Substitutions in a minibinder against the twitching motility protein PilT

The starting design was a 63-residue minibinder that laid two helices across a patch of helix, loop and strand on the twitching motility protein PilT. All structures and outcomes here were computed, and none was measured in an assay.

Target sequence: MVQIIAGRKGKGKTKFLLDKANEAIKNADGSVVYLDKSSKHMYELNNKIRLINVSDYPIDSPEGFIGFISGIISQDRDLESLFLDSFLKVAALEGEDMTSTIDILEKISEKYKIHFILSVSADKEELPESVKKNVIIAL

Starting design: MSFMEKFLDKLLDILAPRILKLEKKIEENGDGSERDERILSFLKAIYIFLRDRYQKMMKEANQ

Predicted starting complex, target first:
Amino acid sequence: MVQIIAGRKGKGKTKFLLDKANEAIKNADGSVVYLDKSSKHMYELNNKIRLINVSDYPIDSPEGFIGFISGIISQDRDLESLFLDSFLKVAALEGEDMTSTIDILEKISEKYKIHFILSVSADKEELPESVKKNVIIAL
Amino acid sequence: MSFMEKFLDKLLDILAPRILKLEKKIEENGDGSERDERILSFLKAIYIFLRDRYQKMMKEANQ
Repeated sequence: MVQIIAGRKGKGKTKFLLDKANEAIKNADGSVVYLDKSSKHMYELNNKIRLINVSDYPIDSPEGFIGFISGIISQDRDLESLFLDSFLKVAALEGEDMTSTIDILEKISEKYKIHFILSVSADKEELPESVKKNVIIAL
Repeated sequence: MSFMEKFLDKLLDILAPRILKLEKKIEENGDGSERDERILSFLKAIYIFLRDRYQKMMKEANQ
């Protein structure tokens, strides 16, 4: 499944995302990964959660982002959930339509049994209609 | 968990709150002391190294 925490900058999305990641690891049979544009929040994550700072890698398109995610999955067959902070930035979707990328993530989620939880810097009302169903928290 | 895994896990649990507390102290003071910033940088370097070792050991133990 693909879940979204929606809200403009400064609304506390990162706190909810960190809380959900730290809850997920408690009952995880597989790995939990946290993707971010920085390592700032590393010290707030359970020690078993792997943080990947994507700033070290040249992701400049949504297609490049999907390739990056596919690489993580191929290297970690036990990947259970993937938490993405700053989703629009990480996926190069700022100012773009996220619908096709969300659809691809839903297909990946169903095929590999991976949960995606995304922090999206937008009000829920600004999201494409088909993506609004994925919102679990609107701030 | 092996002894080394338990040891690293405990060290990380000791370091993280101290790093967060020092970050908050520096932010609240606005300009932080140069010493506090150097201590923070040092603690972060140790933490990052230990976390990488811990994560590699946890992954190997699960294989």

On the binder's first helix, D9 and D13 hydrogen bonded to target loop residue N47 and L12 rested against it, while A16, I19 and L20 gathered around target Y43. On the second helix, K44, Y47 and I48 covered target M42 and Y43, and R51, Y54 and Q55 followed the loop toward the adjoining strand. Each trial was built on the best design so far, called the reference. Substitutions are always in the binder, and target residues are labeled as such.

Trial 1 made K44I, Y47F and R51Q in the second helix. K44 had touched target Y43, Y47 target M42 and Y43, and R51 had hydrogen bonded to the backbone of target N46 and I49. When these were modeled, the complex was greatly destabilized, and the starting design stayed the reference. No reliable pose emerged, so I can only guess that the shorter glutamine fell short of the target backbone.

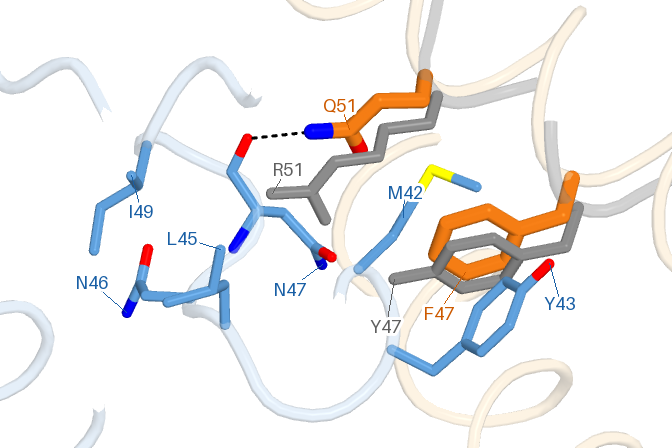
R51Q and Y47F near target M42, Y43, N46 and I49, with old side chains gray, new ones orange and target residues blue. Here and below, any dashes link polar atoms that lie close in one sampled model; the description keeps to bonds found in a majority of the models.

Trial 2 made Y47H, R51Y and Q55H. Y47 and R51 had the contacts just described, and Q55 had bonded to the backbone of target N47 and I49. Compared with the reference, these produced tighter predicted binding and were carried forward. H47 still covered target M42 and Y43. Y51 lay against target M42 and R50 and bonded to the backbone of target I49 and L51, while H55 kept the bond to target N47 and touched target K48 and R50. Binder D52 also gained a salt bridge to target R50. The set probably extended the grip along the strand, with rings that offer both packing surface and hydrogen bonds.

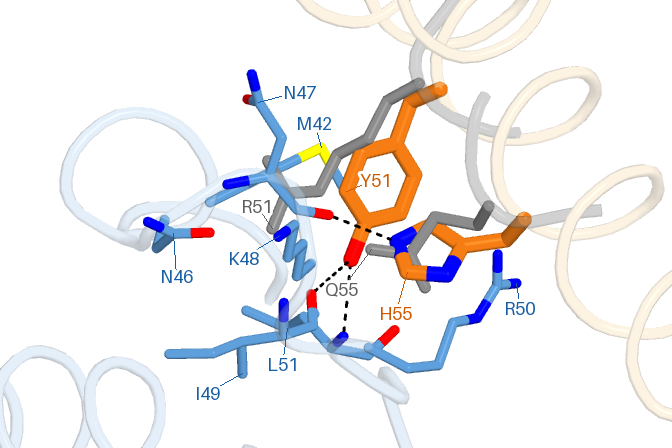
R51Y and Q55H beside target M42 and N46 through L51.

Trial 3 made D9E, L12I and A16V in the first helix, where D9 and L12 had held target N47 and A16 had touched target Y43. The variant was predicted to bind much less strongly and was dropped. E9 traded the bonds to target N47 for a salt bridge with target K48, while I12 and V16 kept their partners. That trade may have been poor, and beta-branched side chains suit helices less well, but the effects were not separated.

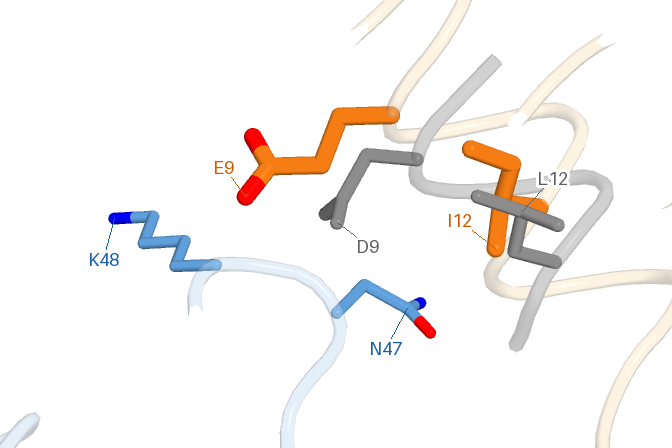
D9E and L12I beside target N47 and K48.

Trial 4 made Y54F and M58L late in the second helix. Y54 had leaned on target N47 and K48, and M58 on target K48. The computed effect on binding was favorable, and this became the reference. F54 kept both partners, L58 had no stable contact, and binder M1 now reached target K48. The tyrosine hydroxyl was apparently dispensable, though the contacts do not show which substitution helped.

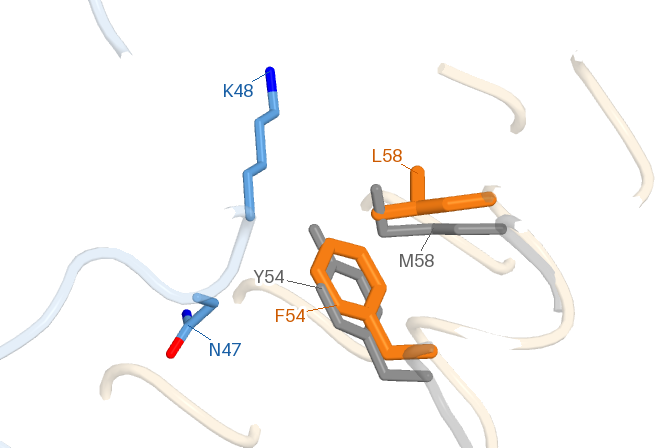
Y54F and M58L beside target N47 and K48.

Trial 5 made L8H, D9N and N62R. L8 had no lasting contact, D9 bonded to target N47, and N62, near the C-terminus, grazed target D78. Per the model, recognition probably remained intact, and the reference was kept. N9 preserved the hydrogen bonds, suggesting that they did not need a charge. R62 reached target S31 and D78 without evident benefit.

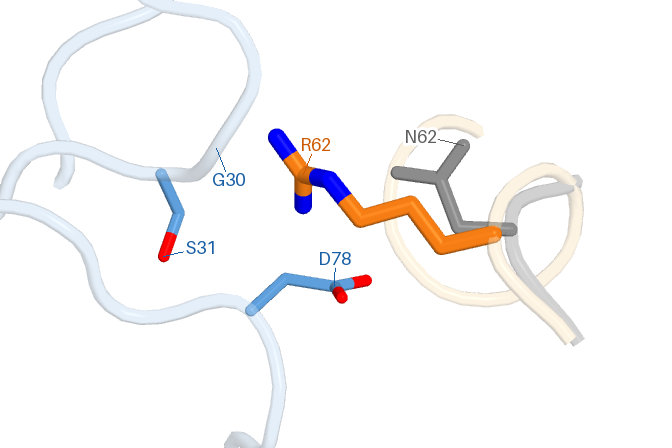
N62R near target G30, S31 and D78.

Trial 6 made F49V, K56Q and N62R in the second helix. Neither F49 nor K56 had a steady partner, and N62 only brushed target D78. Predicted affinity stayed at baseline, so nothing was adopted. R62 again met target S31 and D78, while V49 and Q56 stayed off the interface, which probably explains why they were tolerated.

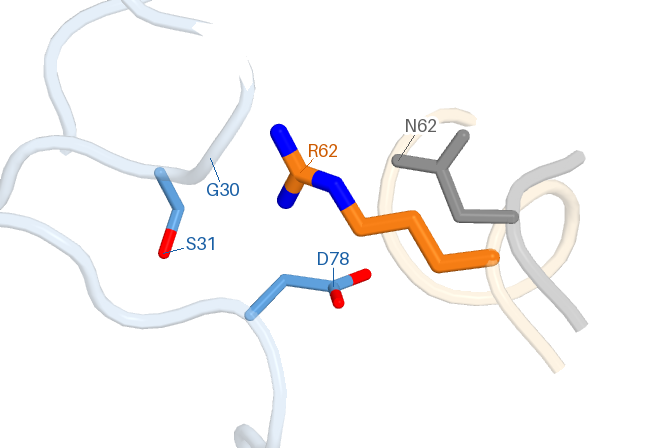
N62R alongside target G30, S31 and D78.

Trial 7 made M1Y, D9S and K59Q. The N-terminal M1 had touched target K48, D9 had bonded to target N47, and K59, late in the second helix, had bonded to target Q75. The modeled complex was destabilized, and the variant was discarded. Y1 and S9 kept the old contacts, but Q59 switched to target R50, which lost its contacts with binder Y51 and D52. Disturbing that cluster is a plausible cause.

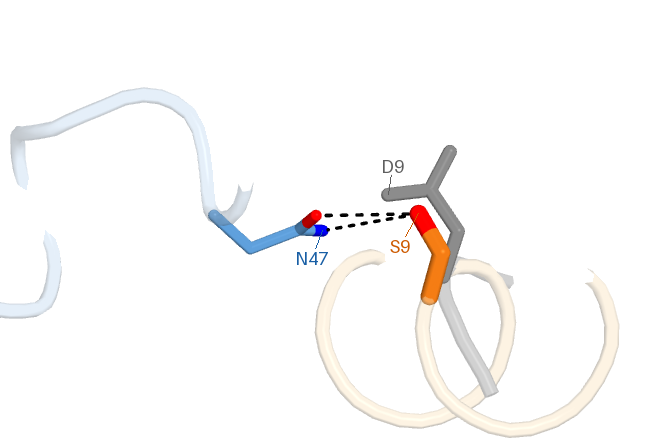
D9S beside target N47.

Trial 8 paired P17S, at a first-helix position without steady contact, with N62R, where asparagine skimmed target D78. The pair produced equivalent predicted binding, and the reference stood. S17 found no partner. R62 touched target S31 and D78 and bonded to the backbone of target G30, but contacts from a helix end may be too mobile to add much.

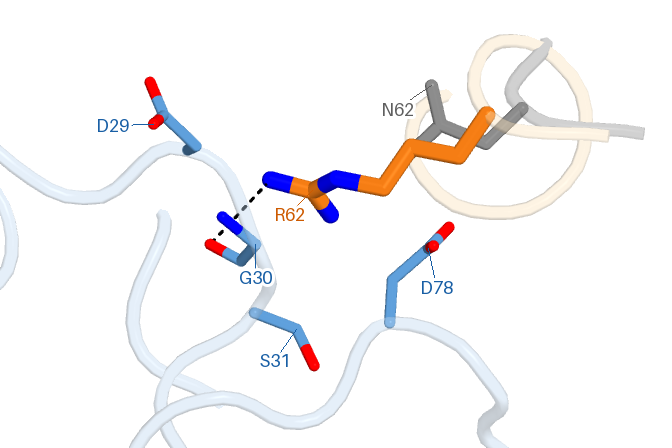
N62R near target D29, G30, S31 and D78.

Trial 9 made D52A and N62R. D52 had formed the salt bridge to target R50, and N62 had grazed target D78. The variant was expected to bind less strongly and was not kept. R62 met target S31 and D78, but the bridge vanished, as did the packing of Y51 on target R50 and of I48 on target M42. Since N62R had been harmless in other combinations, D52A is the likelier cause.

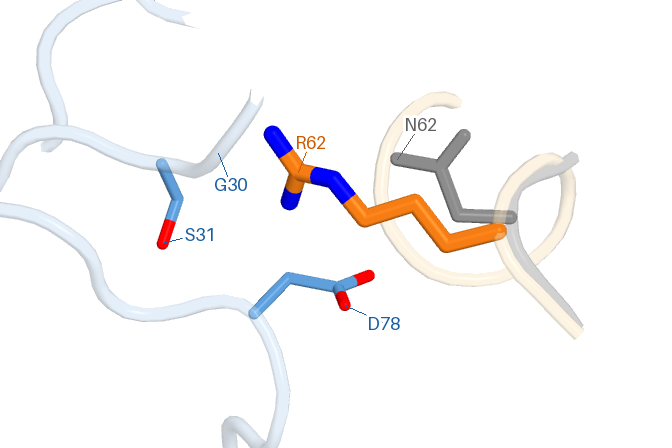
N62R with target G30, S31 and D78.

Trial 10 made M1D, A16M and H47N. M1 had touched target K48, A16 target Y43, and H47 target M42 and Y43. The computed call was strongly unfavorable, and the reference stayed. The binder could not be placed with confidence, so the new contacts are unknown. Crowding at 16 and losing the ring at 47 could both have spoiled the fit around target Y43.

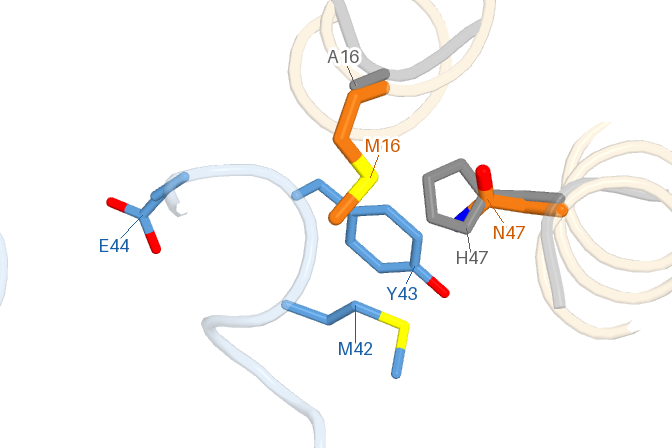
H47N and A16M laid onto the reference pose, near target M42, Y43 and E44.

Trial 11 made D13H, I48M and N62L. D13 had bonded to target N47, I48 had rested on target M42, and N62 had brushed target D78. Per the model, these probably impaired recognition, and they were dropped. H13 hardly reached target N47, whereas M48 and L62 behaved like their predecessors. The lost hydrogen bond is the most visible explanation, although it was not tested alone.

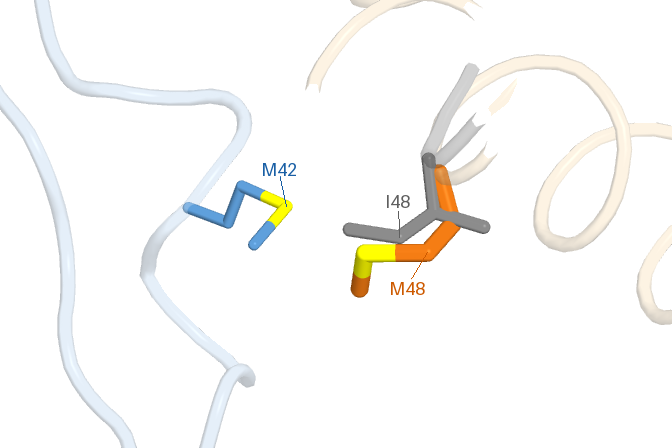
I48M beside target M42.

Trial 12 made L12V, L20W and K59F. L12 had touched target N47, L20 had spanned target Y43 and E44, and K59 had bonded to target Q75. Together they sharply lowered predicted affinity and were rejected. V12 still met target N47, but W20 lost target Y43, and F59 only grazed target Q75. Tryptophan may have been too bulky for its site, and a phenyl ring cannot replace lysine's hydrogen bonds.

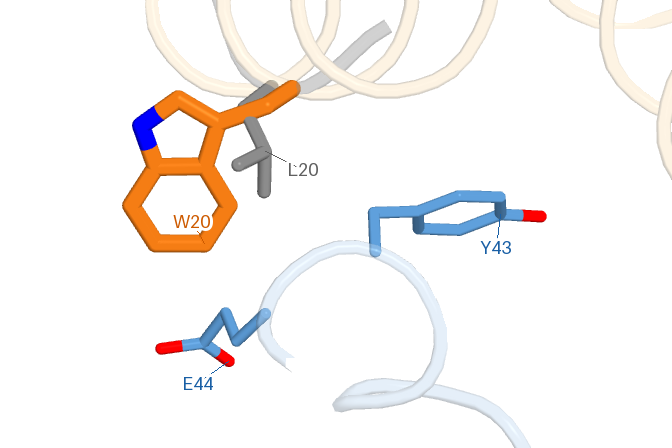
L20W beside target Y43 and E44.

Trial 13 made D9N and E28D in the first helix. D9 had bonded to target N47, and E28 had no regular contact. When modeled, the complex was essentially unaffected, and the reference was retained. D28 stayed uninvolved and N9 again kept the bonds, consistent with a similarly sized amide standing in for aspartate.

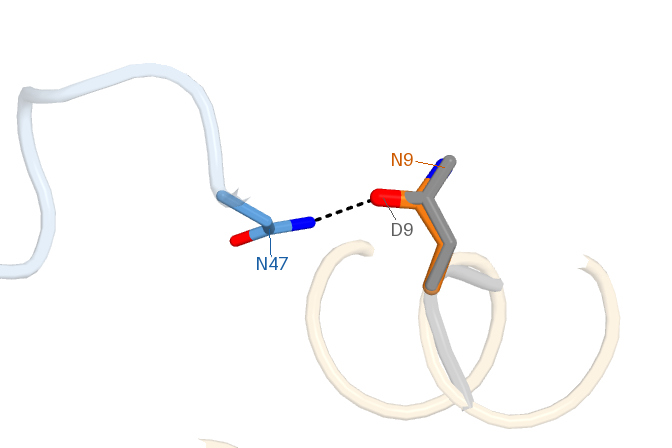
D9N beside target N47.

Trial 14 made M1Y and L12T, replacing residues that lay against target K48 and N47, respectively. These produced far looser predicted binding and were set aside. Y1 had no stable contact. T12 hydrogen bonded to target N47, but D9 and D13 lost bonds to that residue and A16 left target Y43. New contacts from binder E5, L8 and H47 did not compensate. A small polar residue at 12 may have shifted how the first helix sat.

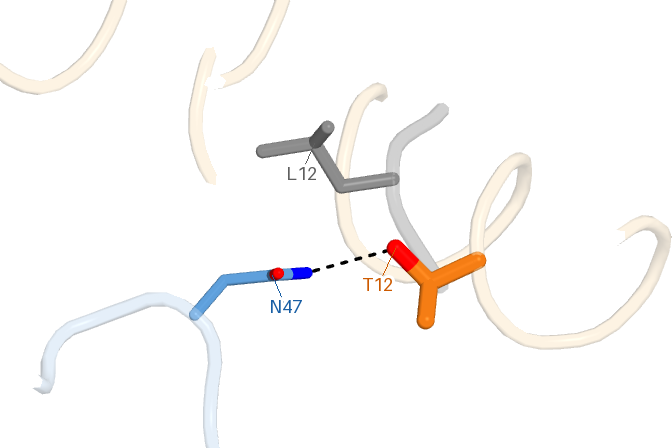
L12T beside target N47.

Trial 15 combined F3P, at a position with no steady contact early in the first helix, and N62R, where asparagine lightly touched target D78. The variant was predicted to bind about as strongly, and the reference stood. R62 rested on target D78, and P3 had no partner. Proline is often tolerated in a helix's first turn, which may apply here.

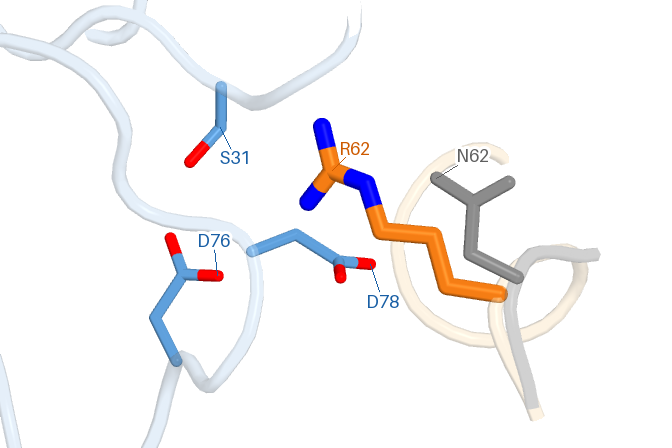
N62R near target S31, D76 and D78.

Trial 16 made L12I and K44L, one in each helix. L12 had touched target N47, and K44 target Y43. The predicted effect was strongly unfavorable, and neither was kept. With no dependable pose, contacts cannot explain it, although every earlier variant altering either position had also fared much worse.

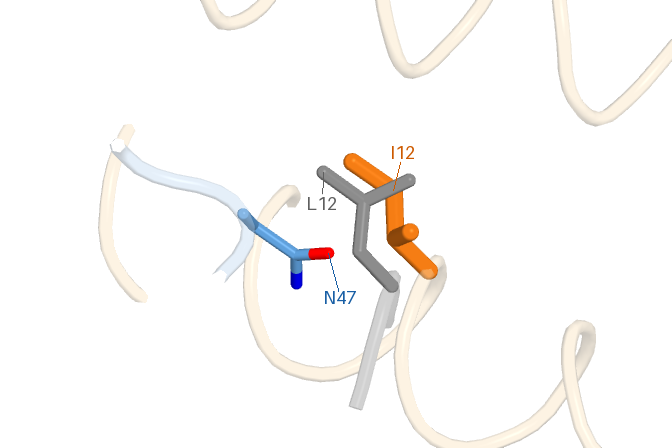
L12I beside target N47.

Trial 17 made A16V and L20F. Both original residues had touched target Y43, and L20 also target E44. According to the model, the pair probably impaired recognition, so the reference stayed. V16 still met target Y43, but F20 merely brushed target E44, and I48 lost target M42. The larger side chains may have held the binder away from the target helix.

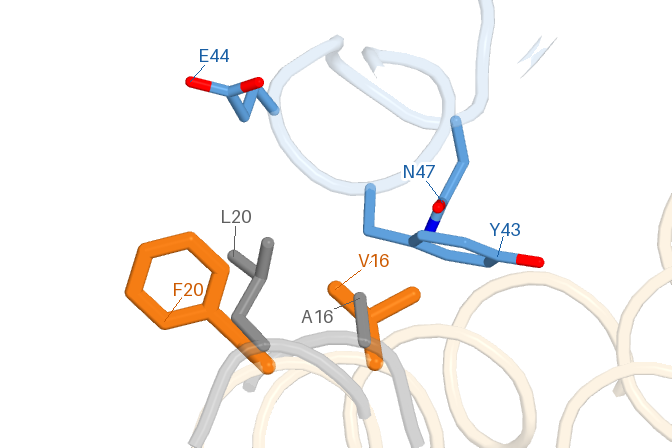
L20F and A16V near target Y43, E44 and N47.

Trial 18 made A16E and L20M at the same two positions facing target Y43. Against the reference, they lowered predicted affinity and were not adopted. Both new residues touched target Y43, but M20 lacked the contact with target E44. That loss may have mattered, as may placing a carboxylate in a largely nonpolar contact.

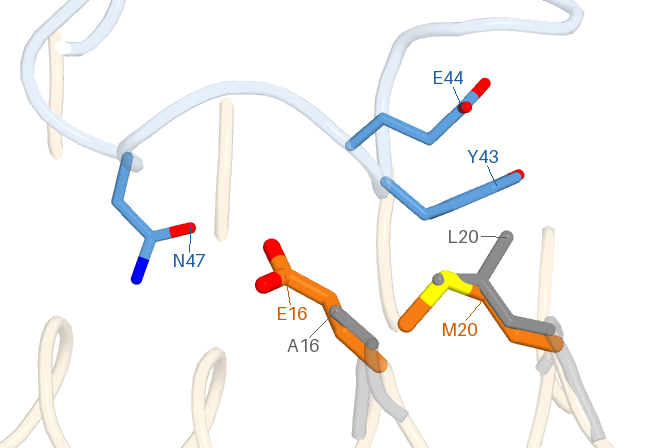
L20M and A16E near target Y43, E44 and N47.

Trial 19 made L12F, A16V and K44Y. L12 had rested on target N47, and the other two on target Y43. The modeled complex was greatly destabilized, and the variant was dropped. Each new residue kept its partner, yet D9 and D13 lost their hydrogen bonds to target N47. The added bulk probably pushed those polar groups out of reach.

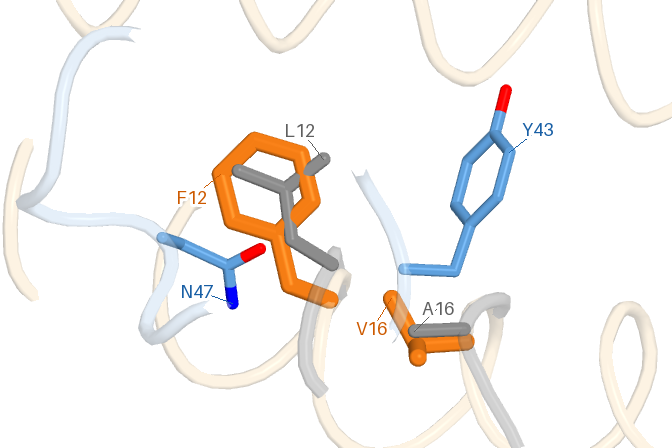
A16V and L12F beside target Y43 and N47.

The best design overall came from trial 4 and carried Y47H, R51Y, Y54F, Q55H and M58L. It was predicted to bind far better than the start, with a confidently modeled interface.

Final design: MSFMEKFLDKLLDILAPRILKLEKKIEENGDGSERDERILSFLKAIHIFLYDRFHKMLKEANQ

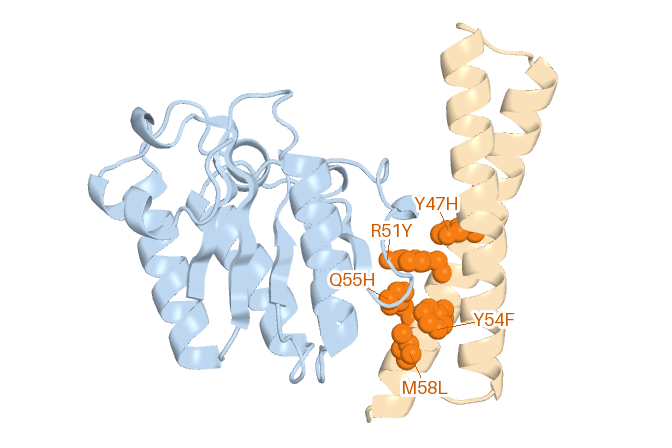
The final complex, with the target pale blue, the binder pale orange and side chains that differ from the start as orange spheres.

The predictions favor a binder that surrounds target N47, with leucine at 12 and short hydrogen-bonding side chains beside it: aspartate or asparagine at 9 and aspartate at 13. Over target M42 and Y43, they favor the close fit of a small A16, aliphatic I19, L20 and I48, lysine at 44 and a ring such as histidine at 47. Along the target loop and strand, they favor Y51 and H55 bonding to backbone, F54 supplying aromatic packing and an acidic D52 pairing with target R50, with K59 reaching target Q75 nearby.

Because substitutions came in groups, the warnings are inferences. The predictions argue against replacing L12 or K44, enlarging 16, putting aromatics at 20, or giving up the polar bonds at 13, 52 and 59. Changes away from the interface and extra contacts from arginine at 62 were generally tolerated, but brought no predicted gain.